Editing a minibinder against a Flavobacterium outer membrane protein

The target is a Flavobacterium outer membrane protein with a beta-barrel domain.

Target sequence: MKKLLLLFSISLGFAANAQSDRLIGVHFGAPVGDAADISTLNFGVDCAVLFYVTDEFYAGASGAFTRFVGKEVAHEFGSSKIESFNFIYLAGSAEYSFDKLFAVVDLGYAFCSGNTDLGMTGLYYQPKIGYHIIEGLDIHIGYKSFLLGGQNIGAFGGGLSYRY

Starting binder sequence: AKEYIDSQQAQFDFMRSQILYFAADDSLSDAERGILGINIFVFILAFSDFFELKAVYEEAGGEEAAEAYLAEQEERRERRRRKRLGLN

Co-folded model of the target and the binder:
């Protein structure tokens, strides 16, 4: 595991000096569905490198750290807090760009950390729709989905990215 | 251009060796194989233009052709950037 994450980091470093767009950003969202029962807020940071396959279609990879803030749940013996949990996720990414609009699909793997029974690893995917506001600055909305332990941990939200 | 090509060759050789090392490891989990797959995907994308540049350098007999290739690639990048911003 640690060696493969290192290889991915090295790959991103080499790729950042090629014919590519590089993105760094922040994201936030609201847990939805079953995730809303255990979390109240999602936020994190992300990065990506996207290579020009055609003038409109880009492909590459992305990585991120995201946190789900745990929810306080009442019980017959009082209340308790569900511990916050985190995902580190890595994905292949595909982007279709249409003037100021763009659509992205991420598909990859996530690693859960924190004191939770969600499992250790799972699948990650996220469709996004975004907009190039001004030079270098993108906004997007998207639906993050983490499939692990037979559960779907999802969040709907958006983010800001710097593209250079 | 010769110096850039040599640098890219070294990076390519390093990444290839790492990918082959992990591909031969039978003990990888499903998630680790997934990350290896993502690395292979990035490797193919990052070095696809490298082989074209190298062929241009070797086939055209040198530096001038390779420099023209690199200049054209930078011009294409700038055209795509302007298109994203709604500029011509």
């Amino acid at each position: 595991m640690k060696k493969l994450l290192l290889l991915f980091s090295i790959s991103l470093g080499f790729a950042a000096n090629a014919q590519s767009d590089r993105l760094i950003g922040v994201h936030f969202g609201a847990p939805v569905g079953d995730a809303a029962d255990i979390s109240t807020l999602n936020f994190g940071v992300d990065c990506a490198v996207l290579f020009y396959v055609t003038d409109e279609f880009y492909a590459g990879a992305s990585g991120a750290f995201t946190r789900f803030v745990g929810k306080e749940v009442a019980h017959e013996f009082g209340s308790s807090k569900i511990e916050s949990f985190n995902f580190i996720y890595l994905a292949g990414s595909a982007e279709y760009s249409f003037d100021k609009l763009f659509a992205v699909v991420d598909l990859g793997y996530a690693f859960c950390s924190g004191n939770t029974d969600l499992g250790m690893t799972g699948l990650y995917y996220q469709p996004k729709i975004g907009y190039h506001i001004i030079e270098g600055l993108d906004i997007h909305i998207g639906y993050k989905s983490f499939l692990l332990g037979g559960q779907n941990i999802g969040a709907f939200g958006g983010g800001l990215s710097y593209r250079y | 251009a010769k110096e850039y090509i040599d640098s890219q060759q070294a990076q390519f050789d390093f990444m290839r060796s790492q990918i082959l090392y992990f591909a031969a490891d039978d003990s990888l989990s499903d998630a680790e194989r997934g990350i290896l797959g993502i690395n292979i995907f990035v490797f193919i994308l990052a070095f696809s233009d490298f082989f074209e540049l190298k062929a241009v350098y070797e086939e055209a007999g040198g530096e001038e052709a390779a420099e023209a290739y690199l200049a054209e690639q930078e011009e294409r990048r700038e055209r795509r950037r302007r298109k994203r911003l709604g500029l011509n």

Every structure and every effect on binding described here comes from computation, not from measurement.

True or false: F22V changes predicted binding very little compared with the starting design? Phe22, in the binder's first helix, rests against target Lys3, Leu4 and Leu7.

Result: True, and the starting design remains the incumbent, the best design so far. Valine keeps both leucine contacts, while target Lys3 forms a salt bridge with binder Asp25, which may offset the loss of the ring.

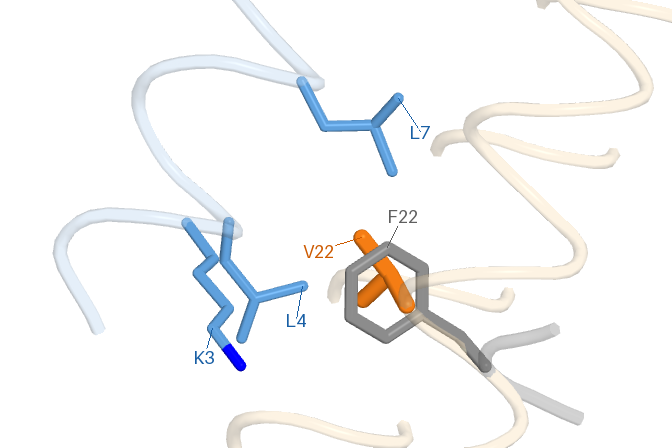
F22V beside target Lys3, Leu4 and Leu7, with the old side chain gray, the new one orange and target residues blue. Throughout, dashed lines are the polar contacts of just the one model drawn; the text goes by what most predictions agree on, which may be fewer bonds.

Could you help me understand how F14Y affects recognition of the target? The binder's Phe14, in helix 1, touches Ile10 and Phe14 of the target.

Result: Predicted recognition looks essentially the same, so the incumbent stays. Tyrosine holds on to Ile10 but leaves the target's Phe14, suggesting that this pairing of rings is dispensable.

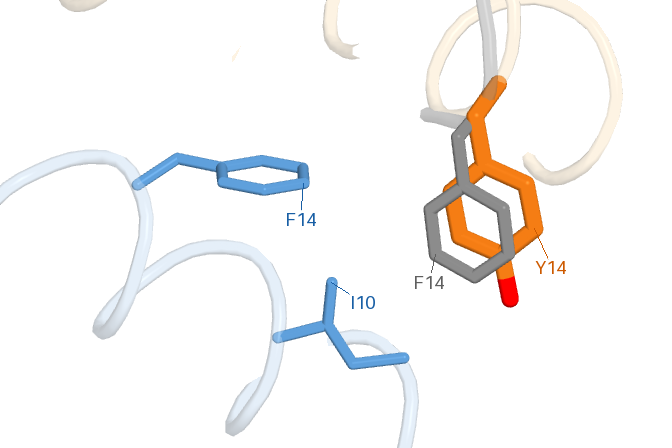
F14Y with target Ile10 and Phe14.

Does binding rise after V42I/R80E? Binder Val42, in helix 2, grazes target Ser11, Ala15, Phe51 and Ala61. Arg80, in helix 3, lies against target Tyr52 and forms a salt bridge with Asp55.

Result: No, predicted binding falls, and both edits are dropped. Ile42 settles against target Phe8, Ser11 and Ala61, but Glu80 puts a negative charge beside Asp55. Repulsion plausibly outweighs the added packing, though neither edit is tested alone.

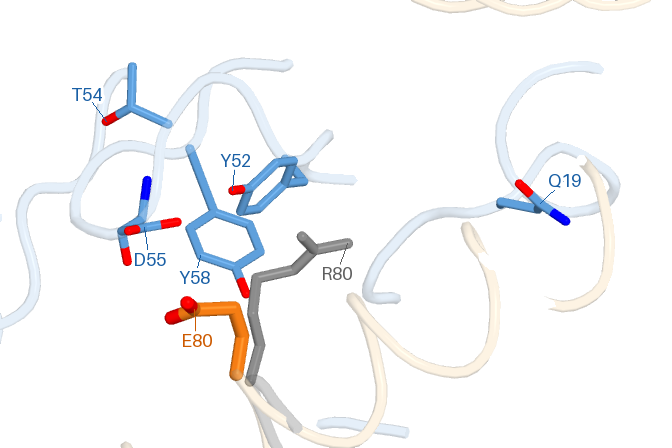
R80E among target residues including Tyr52, Asp55 and Tyr58.

How's binding affected by R81I? Arg81, in the binder's third helix, makes a salt bridge with target Glu135.

Result: Positively, in the prediction, and R81I enters the incumbent. Isoleucine only brushes Glu135, but binder Arg77 gains a salt bridge with target Asp21 and a hydrogen bond to Tyr52, and binder Val42 meets target Ala61. The benefit may come from better seating of the surrounding interface.

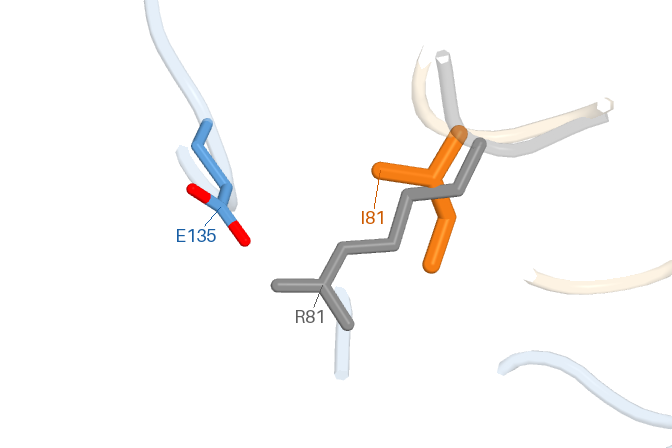
R81I next to target Glu135.

True or false: F12L/I44N makes little difference to binding? Neither Phe12 in binder helix 1 nor Ile44 in helix 2 touches the target consistently.

Result: False; predicted binding improves, and both edits are carried forward. Leu12 reaches target Phe14, while Asn44 stays out of contact. A flexible aliphatic side chain may fit against that ring better, but the pair shares the credit.

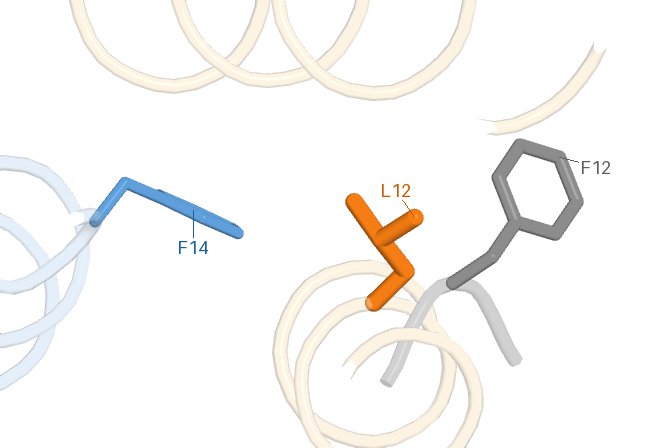
F12L next to target Phe14.

What does Q73L do to recognition? Gln73, in binder helix 3, lies against target Gln19 and hydrogen bonds to it.

Result: Predicted recognition suffers, and the incumbent stands. Leucine still touches Gln19 but cannot hydrogen bond through its side chain. Binder Arg76 and Arg80 also lose their salt bridges to target Asp55, and Arg77 its bond to target Tyr52, so a thinner polar network is a likely cause.

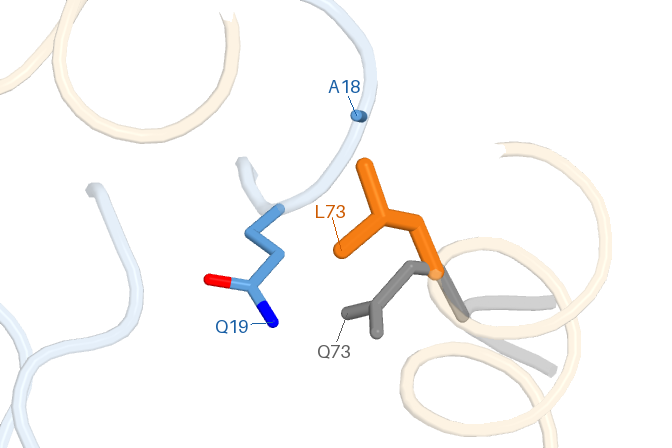
Q73L with target Ala18 and Gln19.

Does F22I raise binding? The binder's Phe22 still covers target Lys3, Leu4 and Leu7.

Result: No, computed binding falls, and Phe22 stays. Isoleucine keeps Lys3 and Leu7 but loses Leu4. Since the tolerated valine retains Leu4, that contact may matter more than ring size, although the two variants have different backgrounds.

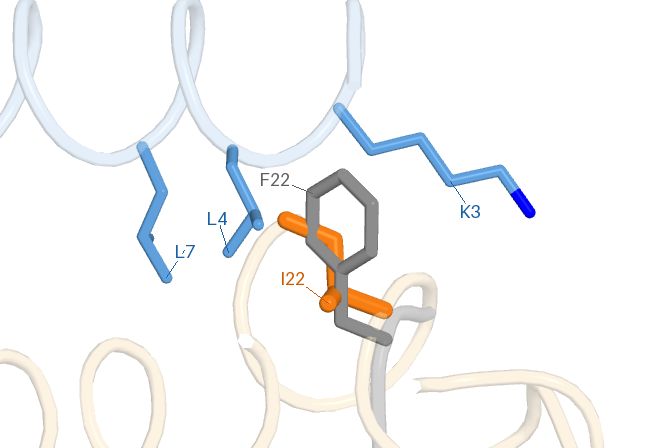
F22I beside target Lys3, Leu4 and Leu7.

How does Q11E/R79W affect binding? Gln11 in binder helix 1 touches target Phe14, while Arg79 in helix 3 has no lasting partner on the target.

Result: Positively, by prediction, and both edits join the incumbent. Glu11 skims target Ala15, and Trp79 lies against target Asp55. The broad tryptophan ring may bury extra surface, but its contribution cannot be separated from that of Glu11.

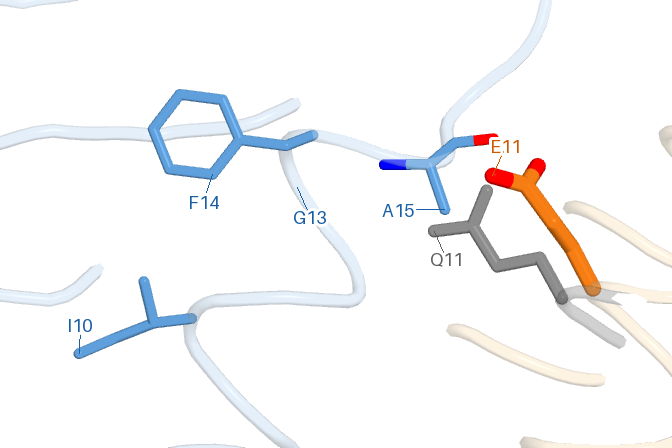
Q11E with target Ile10, Gly13, Phe14 and Ala15.

True or false: I81E leaves binding much as it is? In the incumbent, Ile81 sits against target Glu135.

Result: False; predicted binding deteriorates, and Ile81 is retained. The new glutamate lies near Glu135 and probably repels it. Isoleucine thus fares better here than a side chain of either charge.

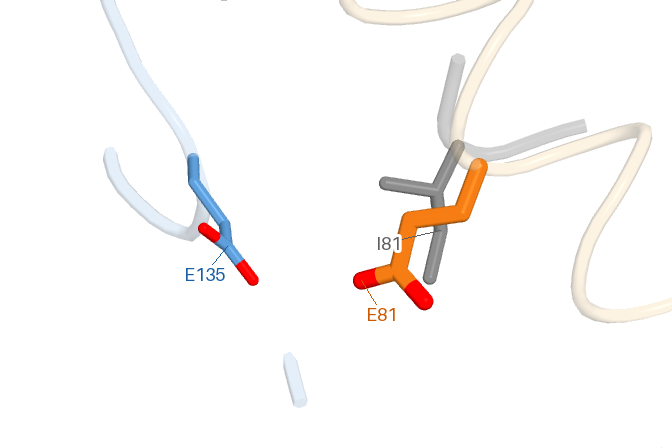
I81E next to target Glu135.

Can you explain the effect of N39T/R84K on recognition? Asn39 in binder helix 2 touches target Phe8. Arg84 in helix 3 forms a salt bridge with target Asp21, hydrogen bonds to Tyr58 and rests against Tyr58 and His132, close to the target's positive Arg163.

Result: Predicted recognition suffers greatly, and neither edit is kept. Thr39 touches target Leu7 and Phe8. Lys84 keeps the salt bridge but loses the Tyr58 hydrogen bond and the His132 contact, and binder Arg77 parts from Asp21. Lysine probably cannot replace arginine's flat, multiply bonding head, though N39T may share the blame.

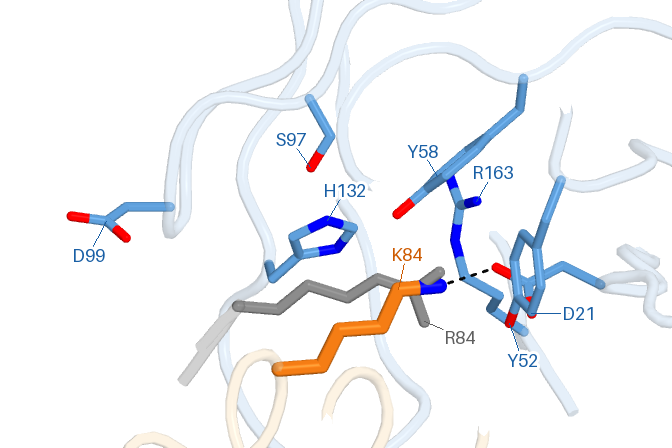
R84K among target residues including Asp21, Tyr58, His132 and Arg163.

Does binding rise with Q73L now that the incumbent carries Q11E/R79W? Binder Gln73 still hydrogen bonds to target Gln19.

Result: No, it is predicted to fall, and the edit is set aside. Leucine again touches Gln19 without the hydrogen bond, and apparently nothing makes up for that loss.

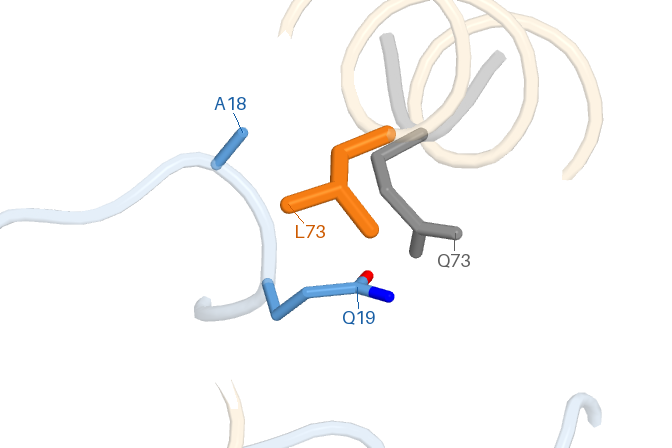
Q73L beside target Ala18 and Gln19.

How's binding affected by A55L/Q73L? Ala55, in binder helix 2, makes no regular contact with the target, and Gln73 has its hydrogen bond to target Gln19.

Result: Positively, as modelled, and this variant becomes the incumbent. Leu73 rests against Gln19, which now hydrogen bonds to binder Asp49. Binder Arg77 regains target Tyr52, and Lys83 switches its salt bridge from target Glu56 to Asp99. Only A55L separates this variant from the previous one, yet Leu55 does not engage the target, so its own contacts offer no explanation. It may adjust the helices so that Asp49 supplies the missing bond.

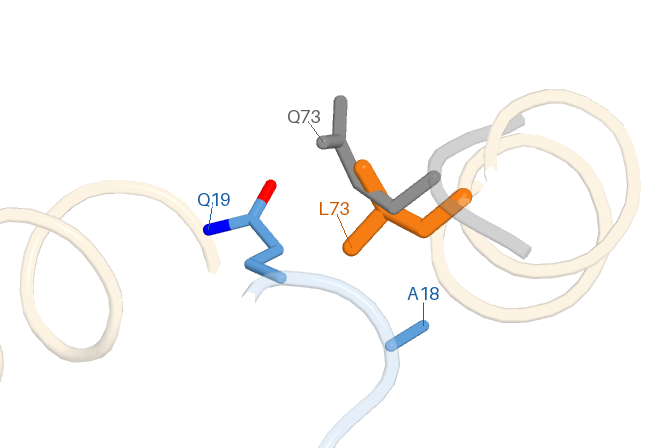
The Q73L edit of A55L/Q73L, with target Ala18 and Gln19.

True or false: L73G hardly alters binding? The incumbent's Leu73 leans on target Gln19.

Result: False; predicted binding deteriorates, so Leu73 stays. Glycine makes only glancing contact with target Ala18, and the bond from binder Asp49 to Gln19 disappears. Removing the side chain probably costs packing, and glycine may also loosen the helix.

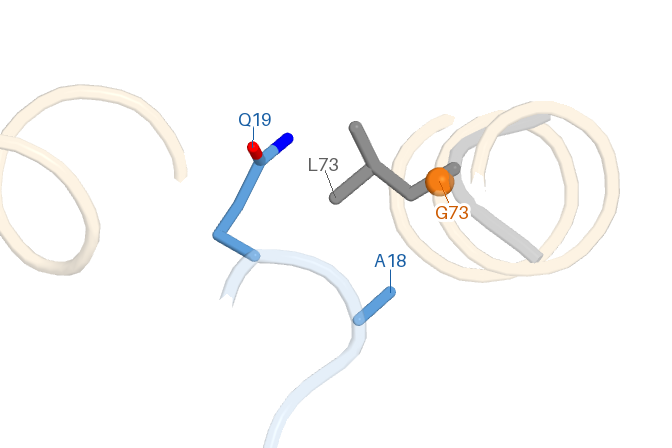
L73G with target Ala18 and Gln19.

I wonder how L12E/K83D affects recognition. Binder Leu12 touches target Phe14, and Lys83, in helix 3, forms a salt bridge with target Asp99.

Result: Predicted recognition suffers severely, and the incumbent is unchanged. Glu12 loses touch with the target, Asp83 scarcely reaches Asp99, and the binder shifts, rearranging the contacts of helix 1. Either a charge facing the hydrophobic Phe14 or an acid facing Asp99 could contribute.

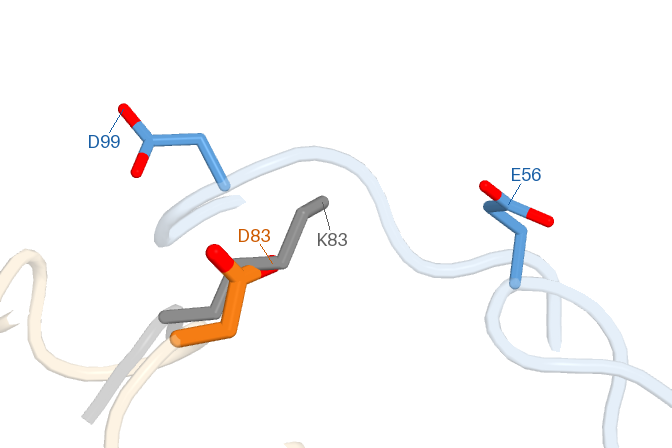
K83D with target Glu56 and Asp99.

Does binding rise after K83E alone? This edit also replaces the binder lysine that pairs with target Asp99.

Result: No, predicted binding stays about flat, and Lys83 remains. Glu83 has only slight contact with Asp99, so the salt bridge seems dispensable. That points to L12E as the likelier cause of the previous drop, without proving it, since aspartate is shorter than glutamate and less suited to helices.

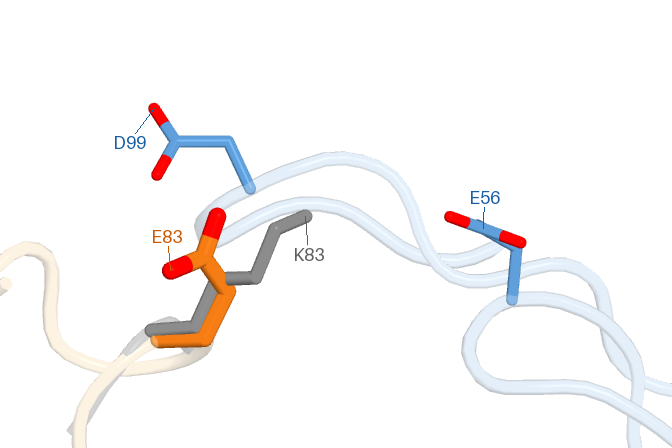
K83E with target Glu56 and Asp99.

Which design is best overall? It is the one carrying Q11E/F12L/I44N/A55L/Q73L/R79W/R81I, which is predicted to bind far better than the start and has a confidently modelled interface.

Final binder sequence: AKEYIDSQQAELDFMRSQILYFAADDSLSDAERGILGINIFVFNLAFSDFFELKLVYEEAGGEEAAEAYLAELEERREWRIRKRLGLN

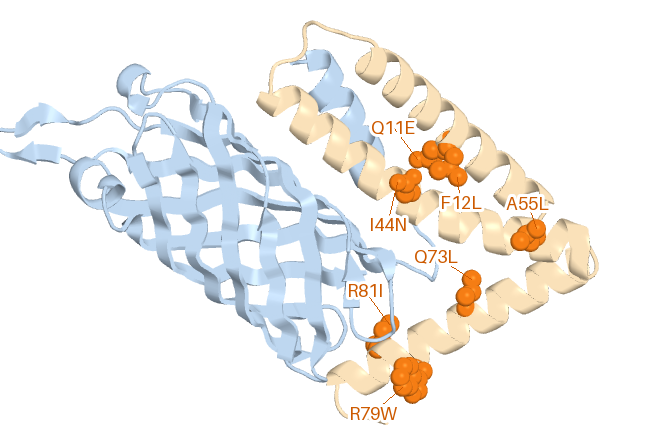
The whole final complex, with the target pale blue, the binder pale orange and side chains that differ from the start as orange spheres.

What does this target want from a binder? The predictions favor a largely hydrophobic face on the first two helices. Binder Leu12 meets target Phe14, and Phe22 covers target Leu4 and Leu7. Binder Ile35, Ile38, Phe41 and Leu45, never edited here, lie across a patch that includes target Phe8, Phe51, Ala59 and Leu90, while binder Asn39 hydrogen bonds to target Ser11.

On helix 3, the predictions favor arginines: Arg76 and Arg80 for target Asp55, and Arg77 and Arg84 for target Asp21 and the nearby Tyr52 and Tyr58. Position 81 does best with isoleucine, even at the cost of a salt bridge. Target Gln19 appears to want a hydrogen bond partner, either binder Gln73 or, when Leu55 and Leu73 come together, Asp49.

The predictions argue against glutamate at binder position 81, isoleucine at 22, glycine at 73, and leucine at 73 without Leu55. With less certainty, because the edits come in pairs, they also discourage acids at 12 and 80 and the combination of Thr39 with Lys84.